Q: The target is the Fe2OG dioxygenase domain of the 2-oxoglutarate-dependent ethylene/succinate-forming enzyme from Pseudomonas syringae pv. pisi: GWHHMRVLRFPPQTSTMSSGIGAHTDYGLLVIAAQDDVGGLYIRPPVEGEKRNRNWLPGESSAGMFEHDDPWTYVTPVQNVWTVFPGDILQFMTCGQLLSTPHKVRLNTRERFACAYFHEP

The starting minibinder has 66 residues: MIRDFPVIDKNGRERTVKYILYKRTENGIDIYDIEFIPDKDISVADPVRGGMAYLRNRPSARRRLQ

Backbone model:
Amino acid sequence: GWHHMRVLRFPPQTSTMSSGIGAHTDYGLLVIAAQDDVGGLYIRPPVEGEKRNRNWLPGESSAGMFEHDDPWTYVTPVQNVWTVFPGDILQFMTCGQLLSTPHKVRLNTRERFACAYFHEP
Amino acid sequence: MIRDFPVIDKNGRERTVKYILYKRTENGIDIYDIEFIPDKDISVADPVRGGMAYLRNRPSARRRLQ
Repeated sequence: GWHHMRVLRFPPQTSTMSSGIGAHTDYGLLVIAAQDDVGGLYIRPPVEGEKRNRNWLPGESSAGMFEHDDPWTYVTPVQNVWTVFPGDILQFMTCGQLLSTPHKVRLNTRERFACAYFHEP
Repeated sequence: MIRDFPVIDKNGRERTVKYILYKRTENGIDIYDIEFIPDKDISVADPVRGGMAYLRNRPSARRRLQ
């Protein structure tokens, strides 16, 4: 496997744009996410009994998946605290026992920096 | 372009790994993708620490992280 890191800079919201990144899941095994103190990250923990009827293949997109399906949980920024959640490959390898975590970002009044670290097979 | 990225190995020693940087912008969001090139002689045991070290080396990002 190999390691992939992504750093994102989100602009401040404008009168015509307040959306950042719509709901999606990440491909790899685990996602380790860090953010600055601005906020805007939401995650969707799995609902009890939830099932995924398909496993994602390499290159497939999850954009918009679960966008309107509650519950969405706001992740309050806390210094030196990171958020860790499964990616699509871990969901596949566990036959759906560990579901990949949809997440989304809304823009805030200030620019926001975030970092995600991915382990991919 | 292949570049050097500082990491801390499991013994606390500073080492470097190679990486490739890709930059793009989508809907006003700047995205910097960093692909680390595997090095069989160096084990990266702390991916979060590696990511935070990278952010400290980016002046604008360093000021924003807690």

Where do they meet?

A: The binder's second strand pairs with the target strand running through Met5, Val7 and Arg9, while its two helices cover target Ile32, Trp82, Phe113 and Tyr117. Every structure and effect here is computed, not measured. Each variant is compared with the template, the best design so far.

Q: Binder strand residues Asp30 and Ile31 touch target Arg9 and Arg6, respectively. True or false: p.Asp30Met + p.Ile31Phe strengthens predicted binding.

A: False; it weakens, and no reliable pose emerges. Losing Asp30's salt bridge may contribute, though the swaps aren't separated.

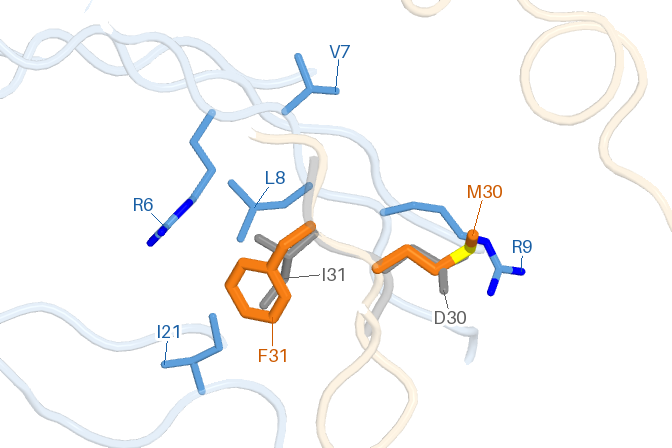
Swaps p.Asp30Met + p.Ile31Phe near target Arg6 and Arg9, with old side chains gray, new ones orange and target residues blue. The close-ups each come from a single predicted structure, whose polar contacts are dashed; the text goes by what most predictions agree on, which may be fewer bonds.

Q: Binder Asp33 hydrogen-bonds to target His4 and salt-bridges Arg6; Tyr54, on the binder's first helix, has no lasting contact. Is p.Asp33Leu + p.Tyr54Val expected to enhance or reduce affinity?

A: Expected to reduce it greatly. The binder's placement is uncertain, but leucine cannot make either polar interaction, a plausible cost.

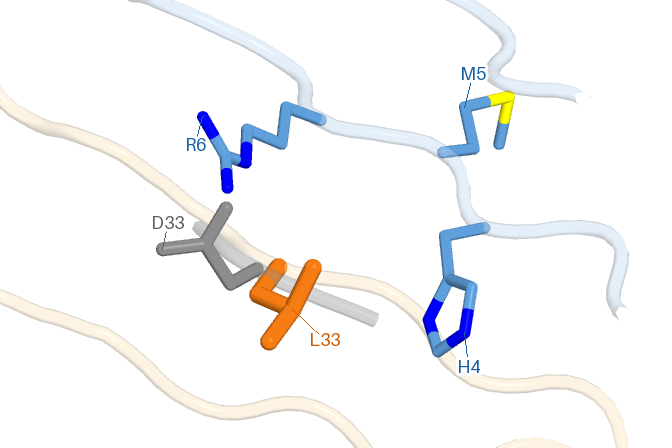
Swap p.Asp33Leu near target His4, Met5 and Arg6.

Q: Arg64, on the binder's second helix, touches target Phe113 and salt-bridges Glu111, close to Arg110. With p.Arg64Leu, would binding suffer?

A: No, it is predicted to improve, and this becomes the template. Leu64 only grazes target Met5, but the binder shifts: its Met52, Arg62 and Leu65 reach target Trp82, Glu111 and Val7, while some other contacts lapse. Relieving repulsion from target Arg110 may allow this.

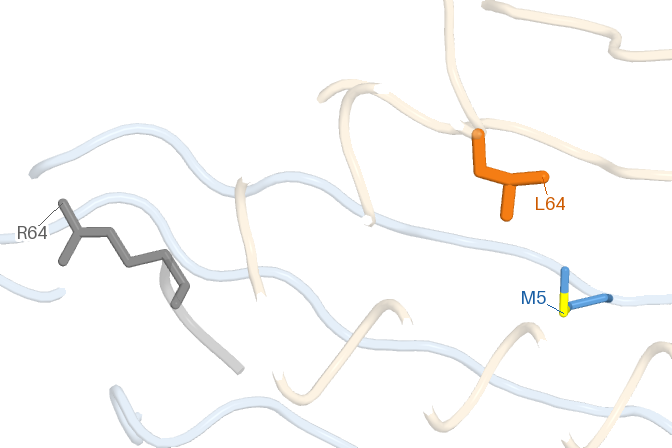
Swap p.Arg64Leu near target Met5, with the old binder overlaid on the new pose.

Q: Binder strand residue Phe36 rests against target Met5. Is complex formation favoured or disfavoured by p.Phe36Val?

A: Disfavoured, in the prediction. Valine merely brushes target His3 and is probably too short to replace the ring.

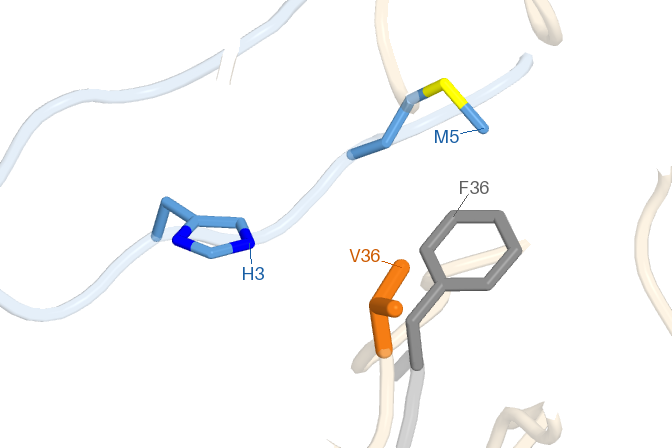
Swap p.Phe36Val near target His3 and Met5.

Q: On the binder strand, Ile29 nestles against target Phe10, Gly20 and Ile21, while Tyr32 contacts target Val7. Where does p.Ile29Glu + p.Tyr32Phe land relative to the template?

A: Far below it, as modelled, with no dependable pose. Putting a charge against a hydrophobic patch is a likely problem.

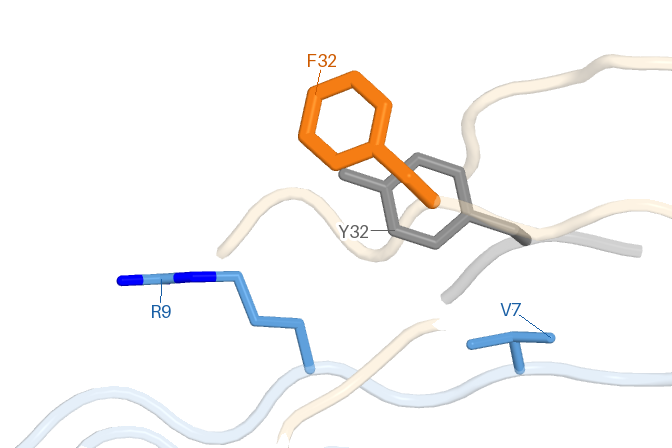
Swap p.Tyr32Phe near target Val7 and Arg9, with the variant overlaid on the earlier pose.

Q: Binder Tyr32 and Phe36 lie against target Val7 and Met5. How's binding affected by p.Tyr32Phe + p.Phe36Ser?

A: Negatively, by prediction. Phe32 keeps both the backbone hydrogen bond and the packing with target Val7, whereas Ser36 holds no contact, so suspicion falls on the serine.

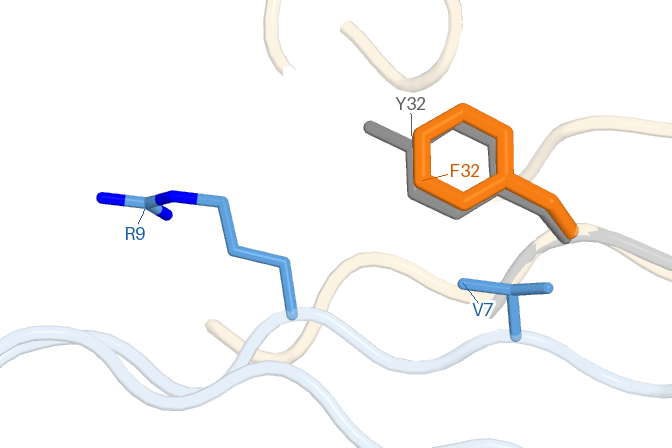
Swap p.Tyr32Phe near target Val7 and Arg9.

Q: Binder Asp30 salt-bridges target Arg9, and binder Phe36 meets target Met5. True or false: p.Asp30Gln + p.Phe36Leu strengthens predicted binding.

A: False; it gets weaker. Gln30 keeps the backbone pairing but loses the salt bridge. Leu36 trades target Met5 for packing and a backbone bond with His3. Either change could be responsible.

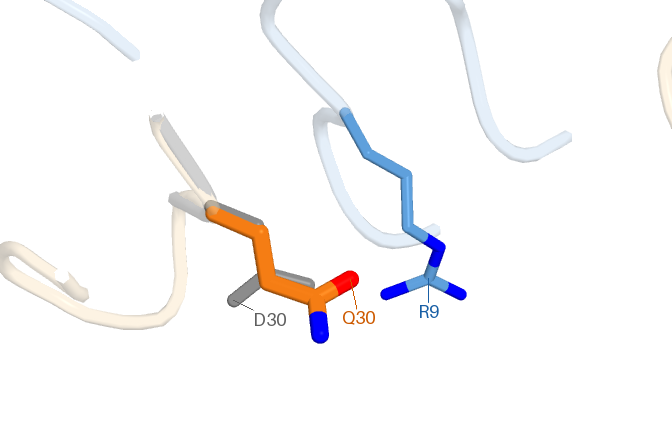
Swap p.Asp30Gln beside target Arg9.

Q: Binder Asp33 pairs with target Arg6, and first-helix Val44 touches target His3. Should p.Asp33Gln + p.Val44Leu enhance or reduce affinity?

A: It is expected to reduce it. Neutralising Asp33 may matter, but there is no trustworthy pose to explain the result.

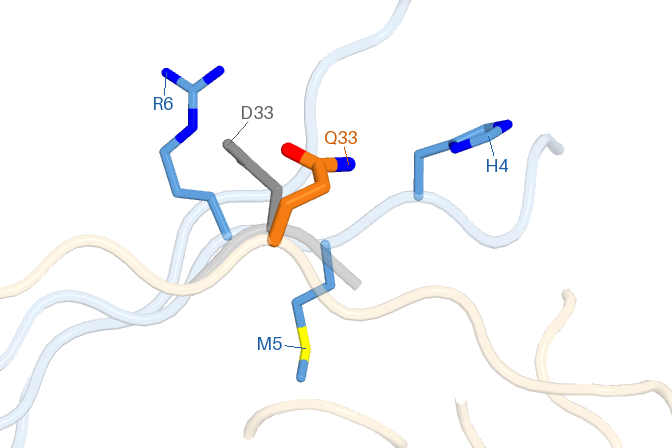
Swap p.Asp33Gln near target His4, Met5 and Arg6.

Q: In the binder's first helix, Pro47 skims target Tyr117 and Tyr54 lacks a stable partner. With p.Pro47Ile + p.Tyr54Leu, would binding suffer?

A: No, predicted binding improves, and both swaps enter the template. Ile47 sits against target His3 and Tyr117, Leu54 grazes target Val7, and binder Glu35 and Ile37 reach target Trp2. Isoleucine plausibly offers more hydrophobic surface and suits a helix better than proline, though neither swap is tested alone.

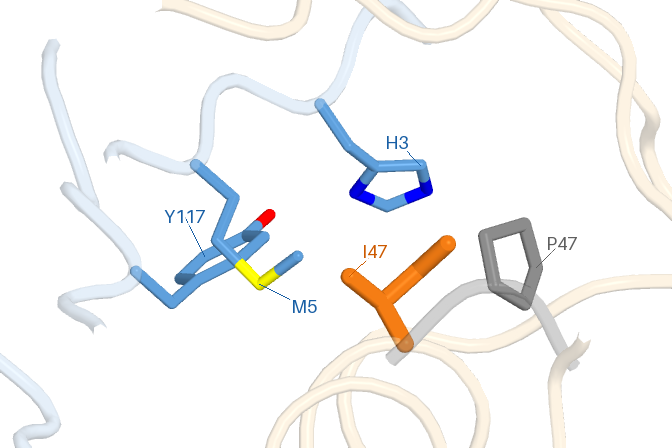
Swap p.Pro47Ile near target His3, Met5 and Tyr117.

Q: Binder Asp33 engages target His4 and Arg6. Second-helix Arg58 salt-bridges target Asp36 and Asp37 and touches Phe113, near Arg110. Does p.Asp33Trp + p.Arg58His favour or disfavour the complex?

A: It is computed to disfavour it. Trp33 leans on target Arg6, and His58 makes no persistent contact. The lost salt bridges at both positions are the likely cost.

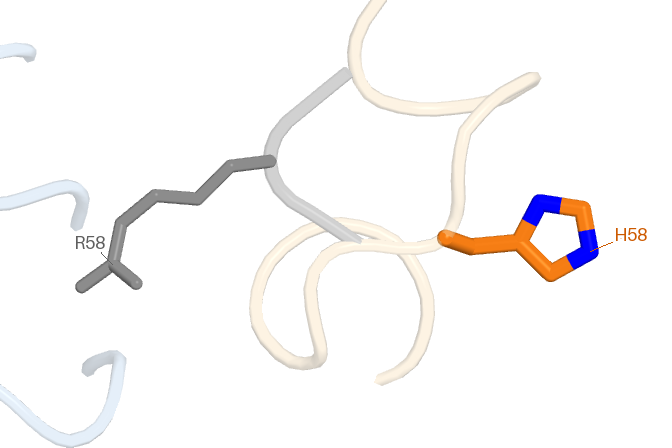
Swap p.Arg58His, with the old binder overlaid on the new pose.

Q: Given binder Asp33's bonds to target His4 and Arg6, where does p.Asp33Gln alone land?

A: Below the template, as predicted. Glutamine hydrogen-bonds to both residues but forms no salt bridge, suggesting that the charge itself matters.

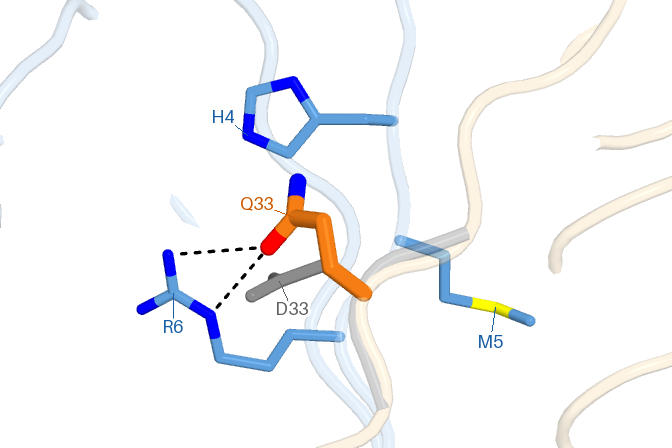
Swap p.Asp33Gln beside target His4 and Arg6.

Q: In the binder's first helix, Val48 contacts target Ile32, Trp82 and Tyr117, and Arg56 hydrogen-bonds to target Asn80. How's binding affected by p.Val48Arg + p.Arg56His?

A: Hardly at all in the prediction, so the template stays. Arg48 keeps target Trp82 and Tyr117 but loses Ile32; His56 meets target Asp36 and Gln79. Arginine's long aliphatic stem may partly substitute for valine.

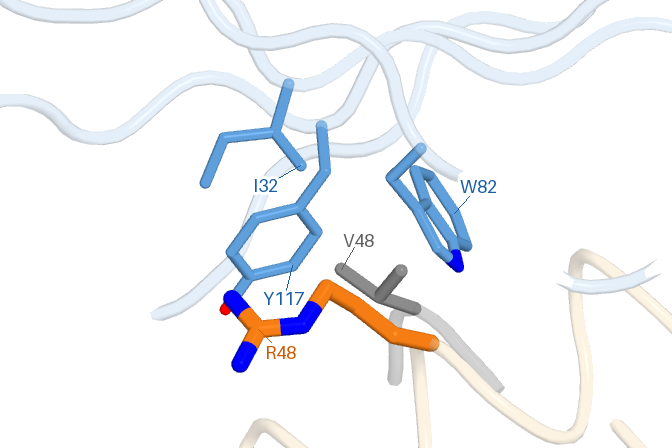
Swap p.Val48Arg near target Ile32, Trp82 and Tyr117.

Q: Binder Asp33 still bonds to target His4 and Arg6. True or false: p.Asp33Trp alone strengthens predicted binding.

A: False; it weakens. Tryptophan spreads over target His4, Arg6 and Phe118, but that packing apparently cannot repay the lost hydrogen bond and salt bridge.

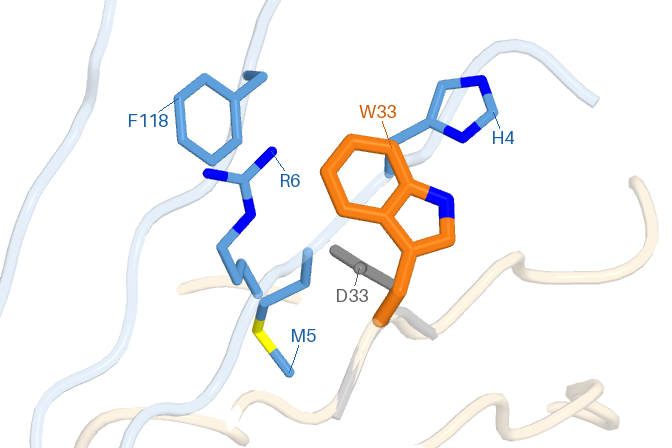
Swap p.Asp33Trp near target His4, Arg6 and Phe118.

Q: Binder Phe36 now touches target His3 and Met5, while binder Arg58 bridges target Asp36 and Asp37. Is p.Phe36Thr + p.Arg58Gln expected to enhance or reduce affinity?

A: Expected to reduce it. Thr36 retains only a backbone bond to target His3, and Gln58 only its packing against target Phe113. Losing the ring and losing the charge may both hurt.

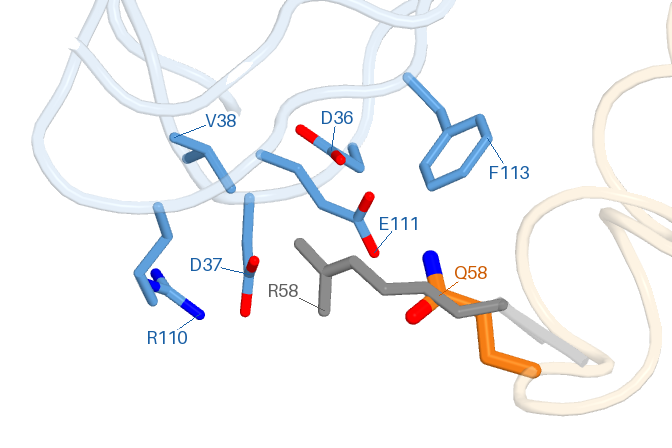
Swap p.Arg58Gln near target Asp36, Asp37 and Phe113.

Q: Binder Val44 and Ile47 both contact target Tyr117, with Ile47 also on target His3. With p.Val44Ile + p.Ile47Trp, would binding suffer?

A: Yes, it is predicted to. Ile44 keeps its partner, but Trp47 only brushes target Met5, and binder Met52 leaves target Asn80 and Trp82. Tryptophan may be too bulky for the helix to seat well.

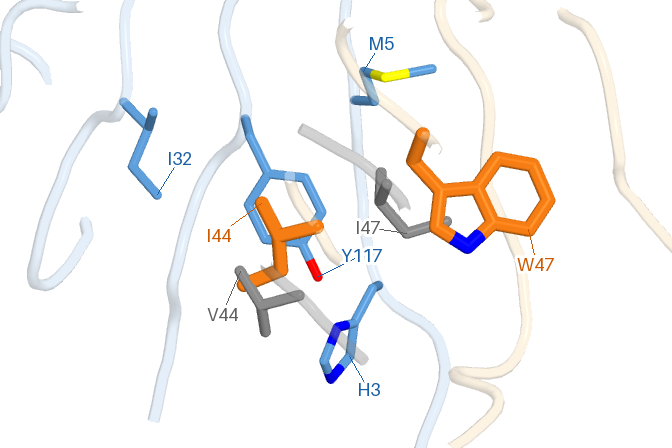
Swaps p.Val44Ile + p.Ile47Trp near target His3, Met5 and Tyr117.

Q: Binder Tyr32 lies against target Val7, and binder Val48 against target Ile32, Trp82 and Tyr117. Is complex formation favoured or disfavoured by p.Tyr32Ala + p.Val48Leu?

A: Strongly favoured, as modelled, making this the template. Ala32 keeps just the backbone bond, and Leu48 keeps valine's partners. Binder Ile47 replaces Ile34 and Phe36 against target Met5, and binder Leu54 settles onto target Val7. Removing the ring may let the helix sit closer while leucine fills its patch better, but the credit belongs to the pair.

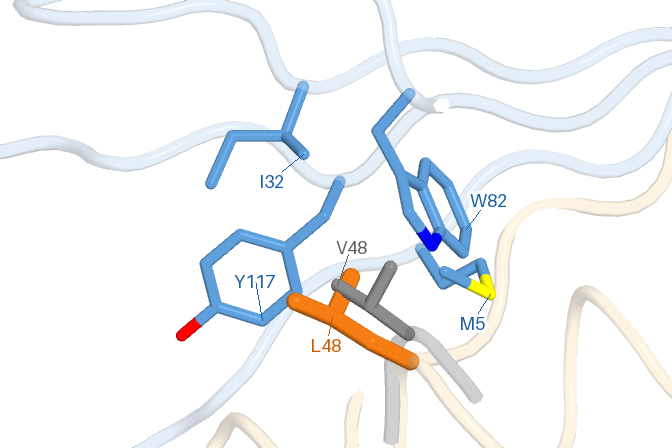
Swap p.Val48Leu near target Ile32, Trp82 and Tyr117.

Q: Ala61, on the binder's second helix, touches target Phe113. Where does p.Ala61Phe land?

A: On par by prediction, so it isn't kept. Phe61 adds target Val7 and Leu8, but binder Leu54 loses target Val7 and binder Leu65 loses target Phe113. The gains and losses seem to cancel.

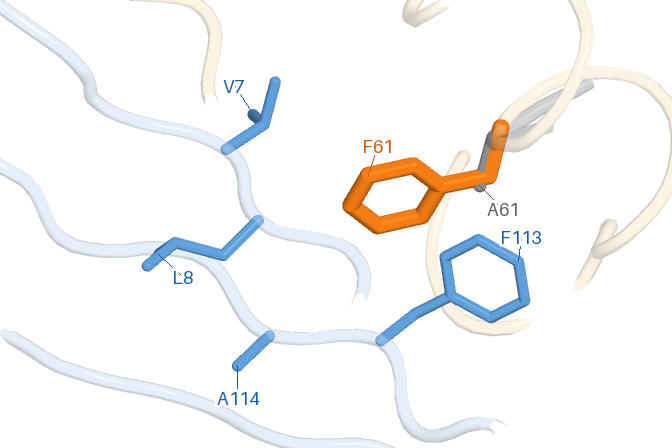
Swap p.Ala61Phe near target Val7, Leu8 and Phe113.

Q: Binder strand residue Ile34 makes a backbone hydrogen bond with target Met5. How's binding affected by p.Ile34Trp?

A: Very negatively, in the prediction. Trp34 keeps that bond and adds packing against target Met5 and Val7, while binder Leu64 loses Val7. These contacts don't explain so large a drop; crowding is one possibility.

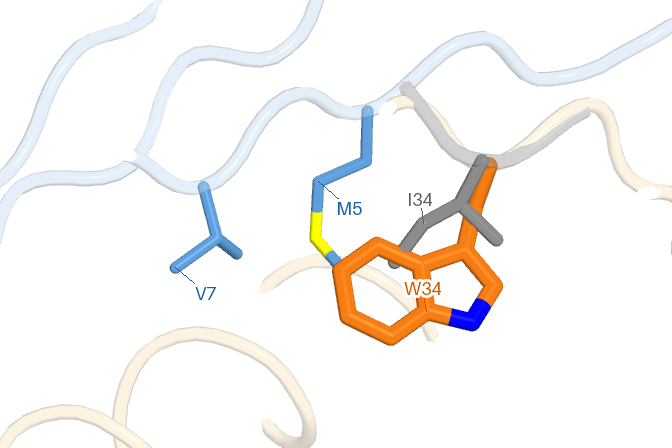
Swap p.Ile34Trp near target Met5 and Val7.

Q: In the binder's first helix, Leu54 touches target Val7, and Leu55 sits among target Ala34, Gln35, Phe113, Ala114 and Cys115. True or false: p.Leu54Met + p.Leu55Tyr strengthens predicted binding.

A: False; it weakens sharply. Met54 has no stable contact. Tyr55 reaches target Asp36 and hydrogen-bonds to the Gln35 backbone, but leaves Phe113 and Ala114. The new bond probably cannot offset the hydrophobic packing lost at both positions.

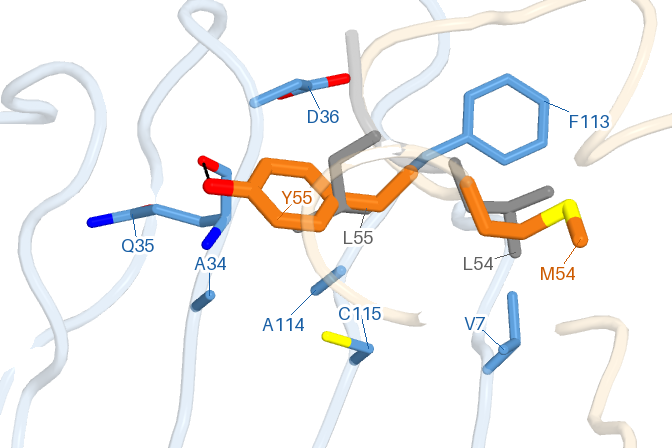
Swaps p.Leu54Met + p.Leu55Tyr near target Val7, Gln35 and Phe113.

Q: Which design is best overall?

A: The one carrying p.Tyr32Ala + p.Pro47Ile + p.Val48Leu + p.Tyr54Leu + p.Arg64Leu, with a confidently modelled interface and predicted binding far better than the start: MIRDFPVIDKNGRERTVKYILYKRTENGIDIADIEFIPDKDISVADILRGGMALLRNRPSARRLLQ

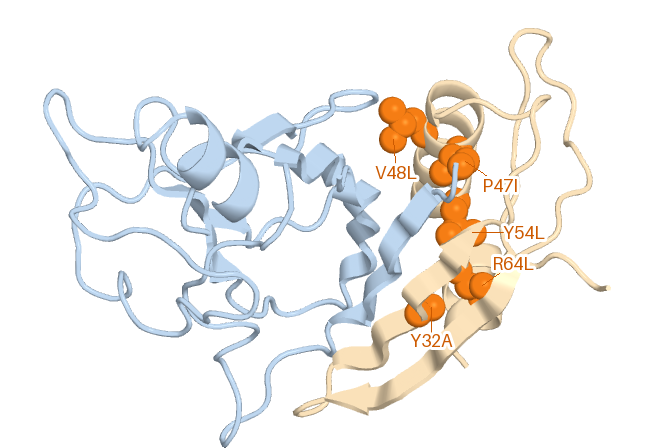
The final complex, with the target pale blue, the binder pale orange and side chains differing from the start as orange spheres.

Q: What does this target want from a binder?

A: The predictions favour a strand whose positions 30, 32, 34 and 36 pair through the backbone with target Arg9, Val7, Met5 and His3. Along it, they prefer aspartate at 33 facing target Arg6, phenylalanine at 36 and, less certainly, Asp30 and hydrophobic Ile29.

On the binder's helices, they favour medium-sized aliphatic side chains: Ile47 with Leu54, Leu48 together with a small Ala32 on the strand, Leu55, and leucine over arginine at 64. Binder Arg58 appears worth keeping opposite target Asp36 and Asp37.

They argue against neutralising binder Asp33, shrinking Phe36 or placing tryptophan at 34, and probably against glutamate at 29, tryptophan at 47 and tyrosine at 55. A larger side chain that touches more of this target does not reliably improve predicted binding.